# Reading a nanobody interface on ribosomal protein uL18

The surface covered by this 126-residue nanobody was a face of β-strands, bordered by loops and short helical stretches, on large ribosomal subunit protein uL18 from Mycoplasmoides genitalium. Every structure and every change in binding described here was predicted by computation, and none was checked by measurement.

Target sequence: MTRNDKRRIRHKRIVKKIRLTNLNNRVVLIVIKSLKNISVQAWDFSKNVVLTSSSSLQLKLKNGNKENAKLVGMDIATKLIKLNQKDVVFDTGGSKYHGRIAALAEGARAKGLNF

Starting nanobody: QVQLVESGGGLVQAGDSLRLSCAASGRTSSIYAMAWFRQAPGKEREFVAAILKYSGYTYYADSVRGRFTISKDNAKNTVNLRMNSLKSEDTAIYYCAARDPGDPEYRRPGQPIVYWGQGTQVTVSS

The predicted pose of the binder on its target:
């Protein structure tokens, strides 16, 4: 085993540990829908806290339709970027990935979240 | 309201395995995640593991990754924590927690509710 092989192996171990730690410490976006509104919470499970949230109610939007869901997605992403949280897990809460959920996700990605 | 009851704690030796269970009852339909936390003597309560109810996605603290496995049984409204290769540092009271994201129509939007169990003692002797 050459010196370069040993260095490359050590580097791979460091990168793998960082990736595993990041995956297990990623913020989770939980979407909550109702007939009238849509909300999203950004959870840090390692600290048992909600870091931030957004909703059609918080933004004083008329309803939680697709257009407003996209705005909610943009807002949560803006808030998370300010907290240096770009890599997240998007959890639909058992809902299919379409309609208002997909619009919220589109807005979040447009403002820089990676998922 | 949601009630959580932990079971399965006890005294074991280092290297042993132990299985904890948490049964949820009451208004469980809005619960989207369940978790385990622990508190060792003289320390703050710390996160151990979580599982999302619908997707089954799991999270682990670095200190237990590869040794502990969280799983769920939706039919019984239970969450289990299988603890392998136990160390004396795992000695703690283990708490089950359940997460309800709240009602966007009635409470302040996105205000979560966290329910806690009473805890079960795990003691790992050297």
């Amino acid at each position: 085993m050459t010196r370069n092989d040993k260095r490359r192996i050590r580097h791979k171990r460091i990168v793998k540990k960082i990736r595993l730690t990041n995956l297990n410490n990623r913020v989770v976006l939980i979407v909550i829908k109702s007939l009238k509104n849509i909300s999203v919470q950004a959870w840090d499970f390692s600290k048992n806290v909600v870091l931030t949230s957004s909703s059609s109610l918080q933004l004083k939007l008329k309803n939680g339709n697709k257009e407003n869901a996209k705005l909610v997605g943009m807002d949560i992403a803006t808030k998370l970027i300010k907290l240096n949280q770009k890599d997240v897990v998007f959890d639909t809460g058992g809902s299919k990935y379409h309609g208002r959920i997909a619009a919220l996700a589109e807005g979040a990605r447009a403002k820089g979240l990676n998922f | 309201q949601v009630q959580l009851v932990e079971s399965g704690g006890g005294l074991v030796q280092a290297g042993d395995s132990l299985r904890l269970s948490c049964a949820a009852s009451g208004r469980t339909s809005s619960i989207y995640a369940m978790a385990w936390f622990r508190q060792a003597p003289g320390k703050e309560r710390e996160f151990v593991a979580a599982i999302l109810k619908y997707s089954g996605y799991t999270y682990y603290a670095d200190s237990v990754r590869g040794r502990f496995t969280i799983s769920k049984d939706n039919a019984k409204n239970t969450v289990n924590l299988r603890m392998n290769s136990l160390k004396s540092e795992d000695t703690a009271i283990y708490y089950c927690a359940a997460r309800d994201p709240g009602d966007p129509e009635y409470r302040r939007p996105g205000q979560p509710i966290v329910y806690w169990g009473q805890g079960t003692q795990v003691t790992v002797s050297s």

Residues are numbered sequentially along each chain, without an antibody numbering scheme. The covered surface included the nonpolar target residues V28, I30, I32, W43 and F45, with polar residues such as S34, N37, N48 and D91 around them. All swaps were in the binder, and each round was built on and compared with the best design so far.

## Round 1: L52V/Y59F

In the binder's CDR2, L52 lay against target F45 and D91, and Y59 against target V28 and F45. The L52V/Y59F variant was predicted to bind far worse and was dropped. It could not be placed reliably on the target. A shorter side chain at 52 or the missing hydroxyl at 59 may have been responsible.

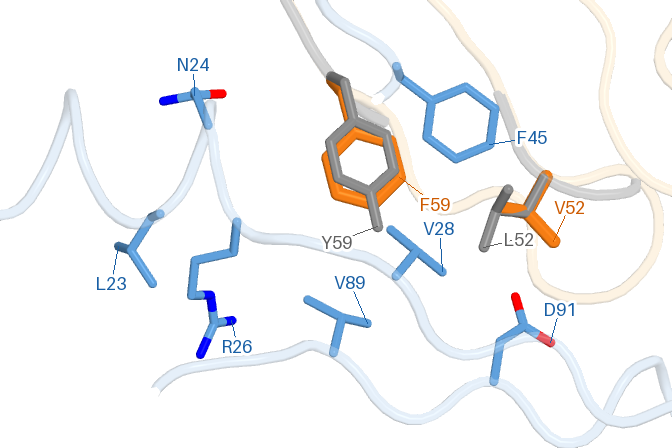
L52V/Y59F overlaid on the earlier pose near target V28, F45 and D91, with old side chains gray, new ones orange and target residues blue. Dashes in these pictures mark polar contacts in a single prediction; some don't hold up in repeat predictions, and the text doesn't count them.

## Round 2: Y106S

Y106, in CDR3, made no steady contact with the target. The thing to know about Y106S is that it greatly weakened the predicted interaction, so it was discarded. No dependable pose emerged. The contacts did not explain this, though the ring may have supported the loop's shape.

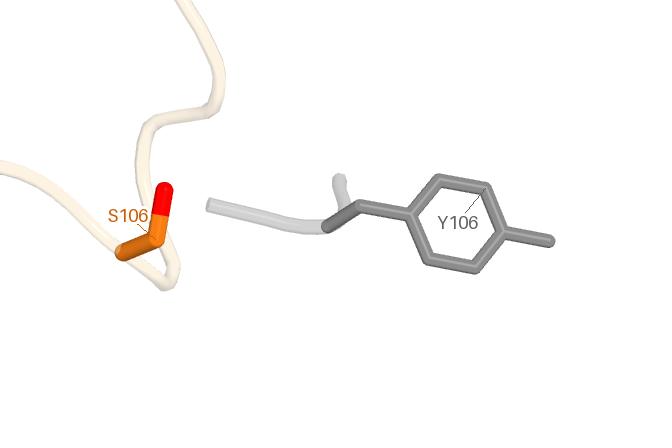
Y106S overlaid on the earlier pose, with no target residue close enough to draw.

## Round 3: P104R

P104, also in CDR3, rested on target I32. The P104R variant's predicted affinity sank far below the best design so far, and proline stayed. The pose became uncertain. Proline restrains the backbone and offers a compact nonpolar surface, and a long, charged arginine probably replaced neither feature.

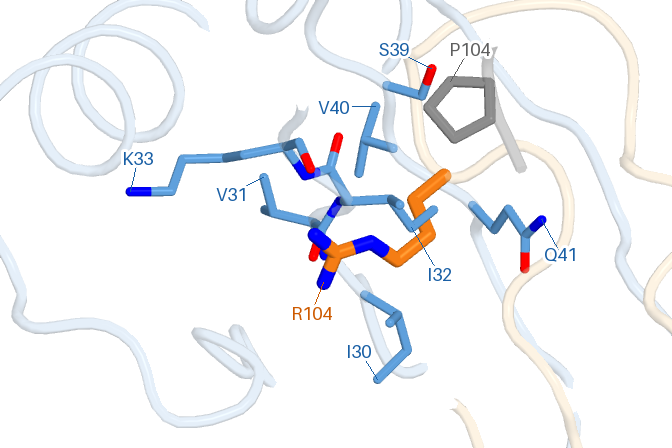
P104R overlaid on the earlier pose near target I32, K33 and Q41.

## Round 4: R99F

R99 in CDR3 leaned on target W43 and N48 and hydrogen-bonded to N48. Once R99F was introduced, the modelled interaction weakened sharply, and the swap was not kept. There was no trustworthy pose to inspect. Phenylalanine could not supply the bond to N48, which may have mattered in this version of the binder.

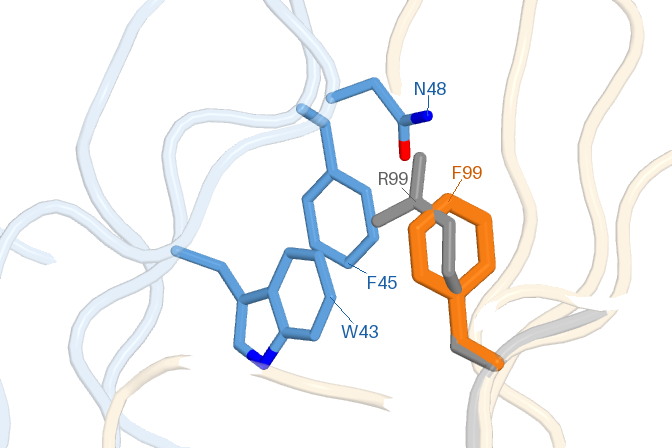
R99F overlaid on the earlier pose near target W43, F45 and N48.

## Round 5: Y57P

Binder Y57, in CDR2, touched target V89. The Y57P variant was expected to bind far worse and was set aside. Its placement was unresolved. Proline removed both the aromatic ring and a backbone NH, so lost packing and a distorted CDR2 were both plausible causes.

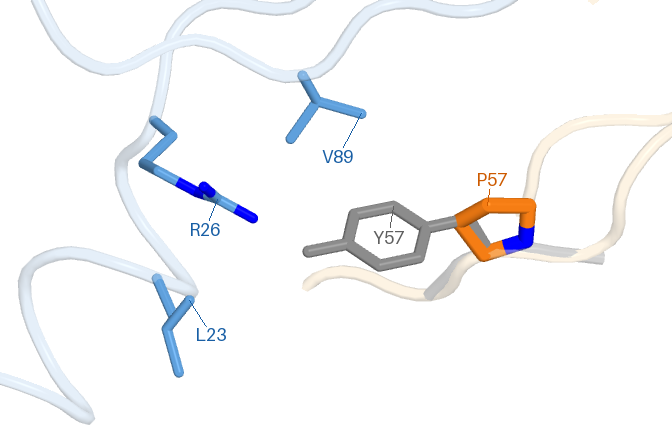
Y57P overlaid on the earlier pose near target L23, R26 and V89.

## Round 6: P104D

This round returned to binder P104 and its contact with target I32. P104D greatly weakened the computed interaction and was rejected. Again no pose was reliable. Since both charges had now fared badly here, losing proline seemed a likelier cause than the sign of the charge.

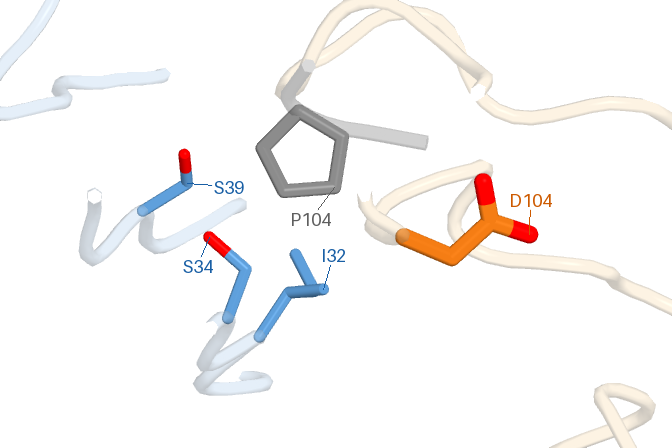
P104D overlaid on the earlier pose near target I32, S34 and S39.

## Round 7: L52F/S55G

Binder L52 sat against target F45 and D91, while its CDR2 neighbor S55 only grazed D91. The L52F/S55G variant's predicted affinity fell far below the best design so far, and neither swap was kept. No convincing complex formed. The ring may have crowded the site, or glycine may have loosened the loop.

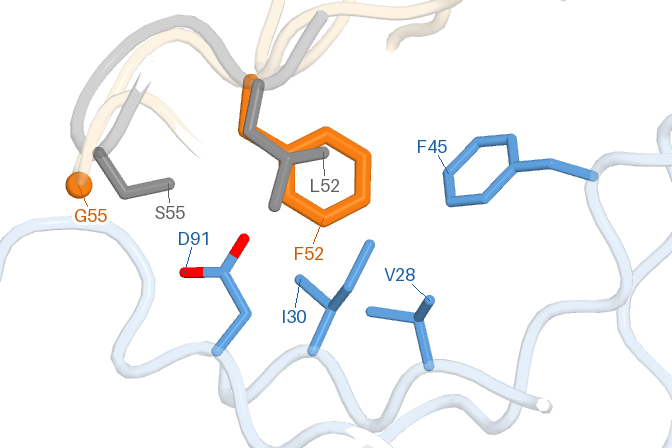
L52F/S55G near target V28, I30, F45 and D91.

## Round 8: R99K

Binder R99 still contacted target W43 and hydrogen-bonded to target N48. Once R99K was introduced, the predicted interaction persisted essentially unaltered, and arginine stayed. Lysine kept both contacts and also reached target F45. Its long carbon chain and terminal hydrogen-bond donor apparently did much the same job.

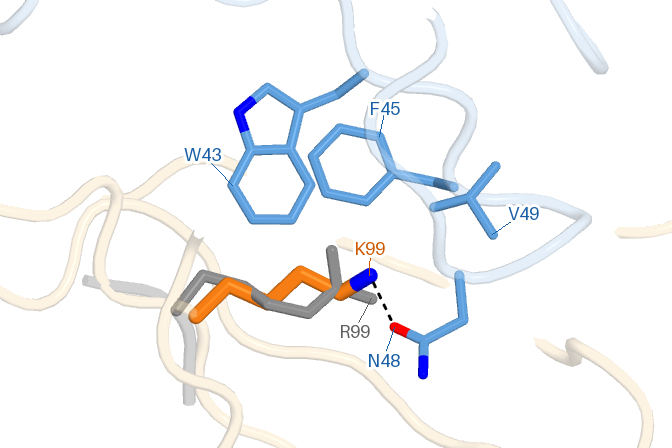
R99K near target W43, F45 and N48.

## Round 9: R99Y

The same arginine, beside target W43 and N48, was next replaced by tyrosine. The R99Y variant was predicted to bind about equally well and was not adopted. The nanobody took a different pose, however, with Y99 lying against target L20 and hydrogen-bonding to its backbone. The tie therefore said little about how tyrosine suited the original site.

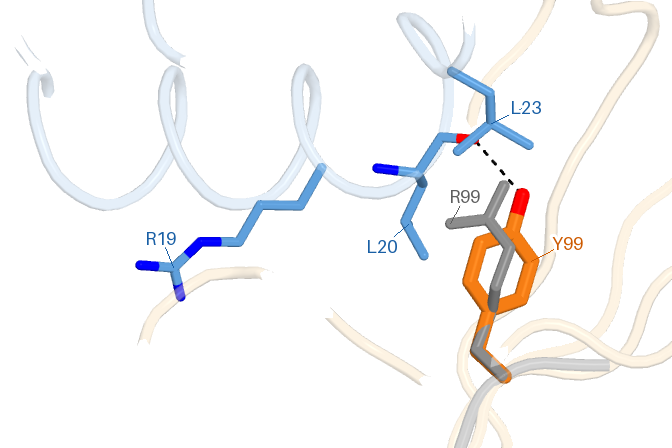
R99Y near target R19, L20 and L23, with the old binder overlaid on the new pose.

## Round 10: L52F

Binder L52, against target F45 and D91, was now changed alone. The thing to know about L52F is that it weakened the predicted interaction, so leucine remained. The pose was again uncertain, and a rigid ring probably fitted this space less well. The loss was milder than in round 7, suggesting that S55G had added harm there.

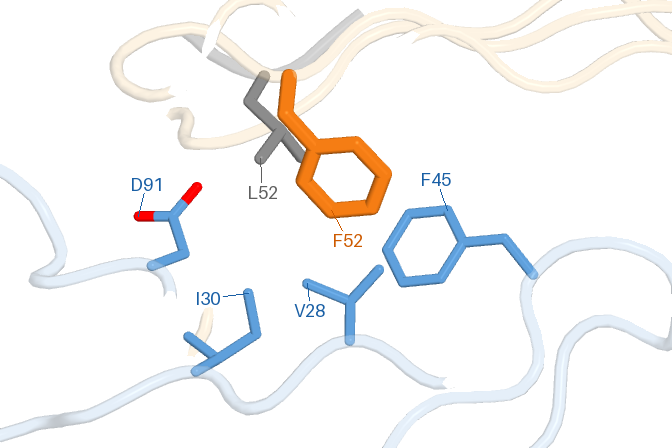
L52F near target V28, I30, F45 and D91.

## Round 11: Y54I/P101A

Y54 in CDR2 covered target G93 and G94, while P101 in CDR3 touched target I32 and made a backbone hydrogen bond to target Q41. The Y54I/P101A variant's expected affinity dropped far below the best design so far, and the pair was discarded. It had no settled pose. Flat rings can lie close over glycines and proline can hold a backbone ready for bonding, so either loss could have mattered.

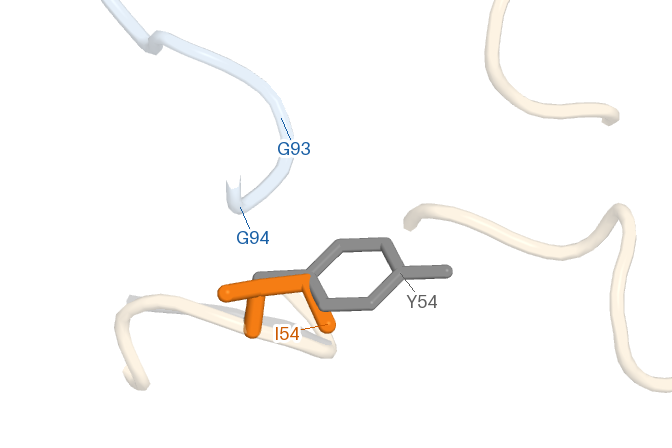
Y54I overlaid on the earlier pose near target G93 and G94.

## Round 12: E105D/V114T

In CDR3, E105 hydrogen-bonded to target S34 and N37 and lay against S34 and K36, while V114 only brushed target N48. Once E105D/V114T was introduced, the predicted interaction strengthened, and this became the best design so far.

D105 kept both hydrogen bonds and the K36 contact, and T114 still only brushed N48. Elsewhere, binder Y32 gained hydrogen bonds to target D91 and the backbone of G93, while binder P109 lost its backbone bond to target Q58. The shorter acid may have let the binder settle differently, but neither swap was tested alone.

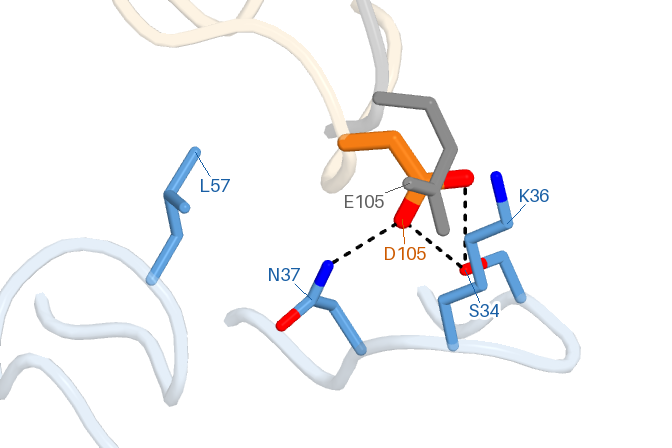
E105D near target S34, K36 and N37.

## Round 13: L52Y/G110N

Binder L52 still met target F45 and D91, and G110 in CDR3 lightly touched target Q41. The L52Y/G110N variant was predicted to bind far worse and was dropped. It could not be positioned with confidence. Crowding at 52 would agree with round 10, although losing glycine might also have strained CDR3.

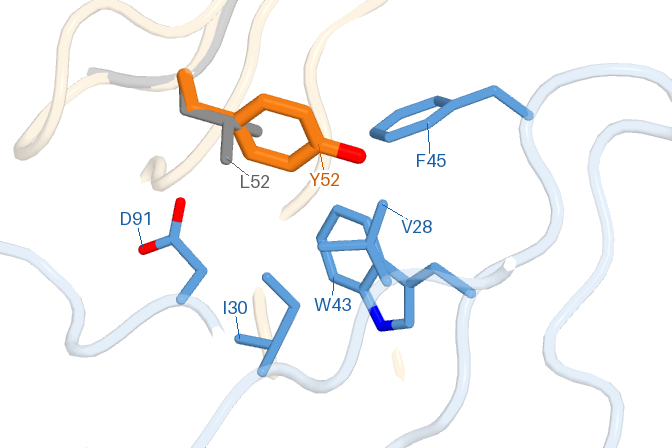
L52Y overlaid on the earlier pose near target W43, F45 and D91.

## Round 14: P104D

In the updated design, binder P104 touched both I32 and K33 of the target. P104D again greatly weakened the modelled interaction and was not kept. No reliable pose appeared. Any attraction to the nearby lysine apparently could not make up for losing proline.

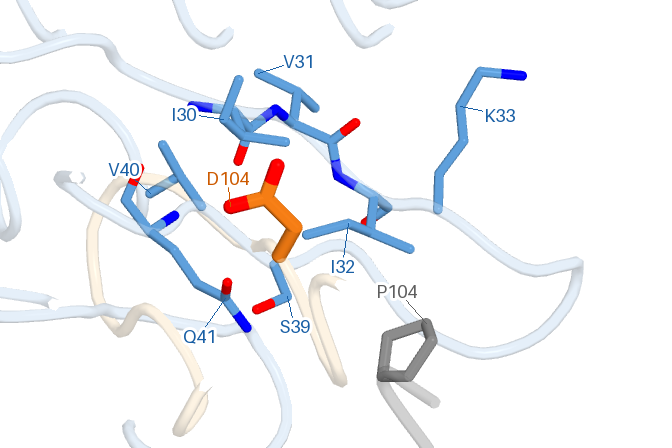
P104D overlaid on the earlier pose near target I32, K33 and Q41.

## Round 15: Y57E

By now binder Y57 made only glancing contact with target D91. The Y57E variant's predicted affinity sank far below the best design so far, so tyrosine stayed. The pose was uncertain. Glutamate may have been repelled by D91, but together with round 5 the result also suggested a role for the ring itself.

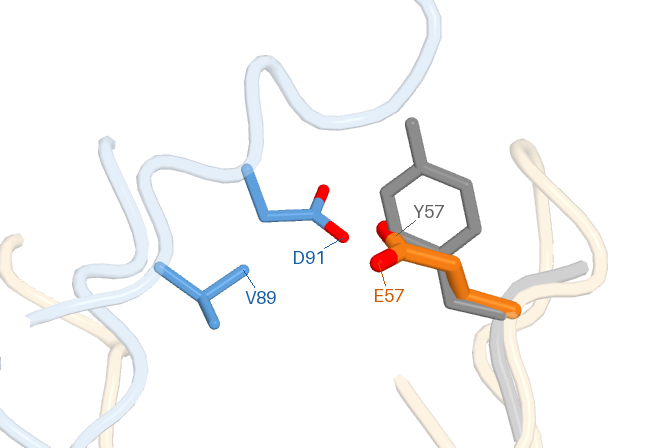
Y57E overlaid on the earlier pose near target V89 and D91.

## Round 16: R99F

Binder R99 lay against target W43 and hydrogen-bonded to target N48, now in a design carrying D105 and T114. Once R99F was introduced, the computed interaction strengthened, giving a new best design so far.

F99 nestled against the aromatic target residues W43 and F45, and binder T114 gained a hydrogen bond to N48. Binder R107 and P112 gained contacts with target Q58 and W43 respectively, while binder R65 lost its packing against target N24. The same swap had fared far worse in round 4. A likely difference was that threonine, unlike valine, could take over the bond to N48, freeing position 99 for aromatic packing.

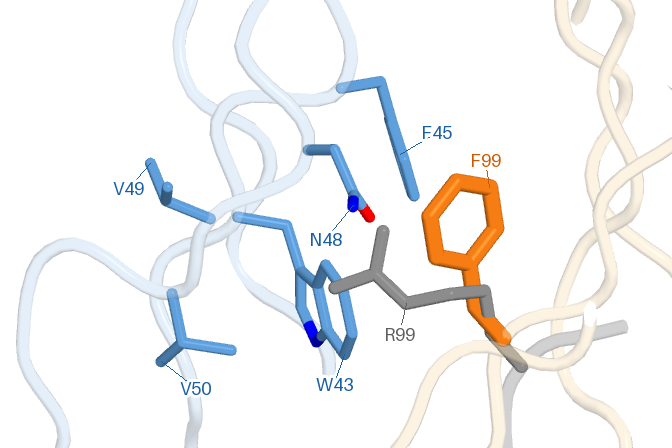
R99F near target W43, F45 and N48.

## Round 17: S55T/P104L

Binder S55 now hydrogen-bonded to target D91, and P104 rested on target I32 and K33. The S55T/P104L variant was predicted to bind far worse and was rejected.

T55 touched target G93 instead of bonding to D91, and L104 moved to target Q41. Hydrogen bonds from binder Y32 to D91 and from D105 to target N37 also vanished, as did binder R107's contact with target Q58. Both loops seemed to have been displaced, though the blame could not be divided between the swaps.

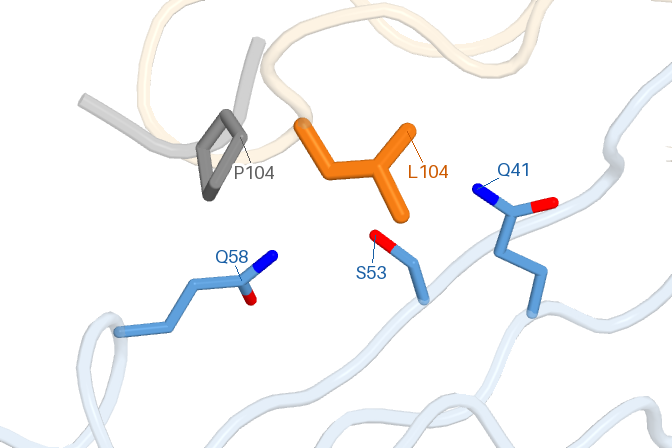
P104L near target Q41, S53 and Q58, with the old binder overlaid on the new pose.

## Round 18: Y59N

Y59 in CDR2 lay against target V28. The thing to know about Y59N is that it strengthened the predicted interaction, and it was kept.

N59 only skimmed target L23, N24 and N25, while binder L52 gained contact with V28. Binder Y32 lost its hydrogen bonds to target D91 and G93. A smaller polar residue may have suited this asparagine-rich edge and let leucine settle onto V28, but the contacts did not fully explain the gain.

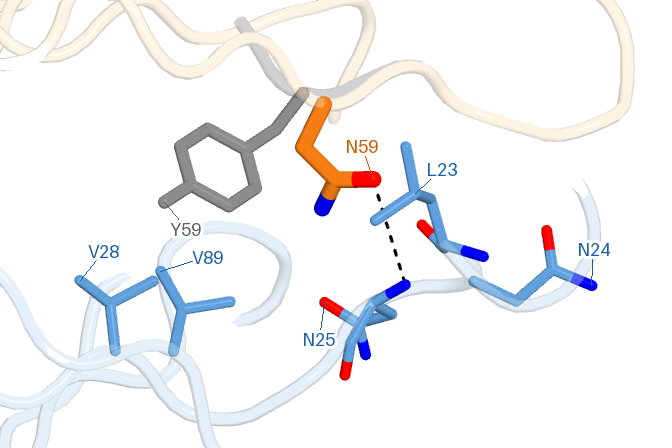
Y59N near target L23, N24, N25 and V28.

## The best design and what this target wants

The best design carried Y59N/R99F/E105D/V114T. It was predicted to bind far better than the starting nanobody, with a confidently modelled interface.

Final nanobody: QVQLVESGGGLVQAGDSLRLSCAASGRTSSIYAMAWFRQAPGKEREFVAAILKYSGYTNYADSVRGRFTISKDNAKNTVNLRMNSLKSEDTAIYYCAAFDPGDPDYRRPGQPITYWGQGTQVTVSS

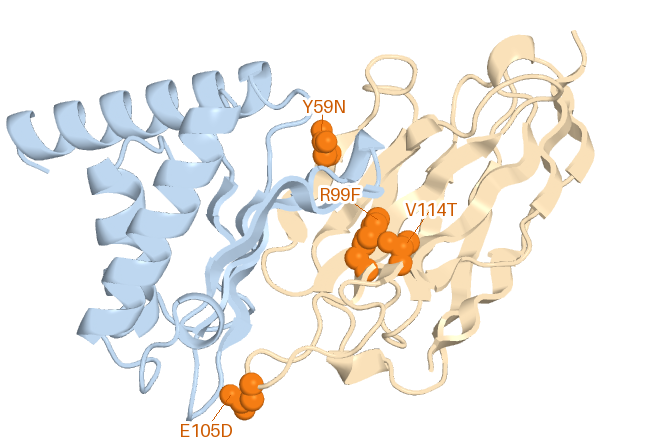
The whole final complex, with the target pale blue, the binder pale orange and side chains that differ from the start as orange spheres.

The predictions favored nonpolar cover for the center of the site. Binder F99 met target W43 and F45, and leucine at 52 fitted among target V28, F45 and D91. Binder Y32 and prolines 101 and 104 covered target I32. Binder A33, F47 and A50 surrounded F45, and P112 lay on W43, although these four and Y32 were never varied.

Around that center, the predictions favored short polar side chains: binder D105 bonded to target S34 and N37, S55 to target D91, and T114 to target N48, with N59 at the rim. Phenylalanine at 99 was favored only in a design that offered N48 another partner. Binder tyrosines 54 and 57 stayed over the target's two glycines and V89.

The predictions argued against replacing binder P104, putting an aromatic ring at 52, placing proline or glutamate at 57, and trimming Y106 to serine, even though that tyrosine made no steady contact with the target.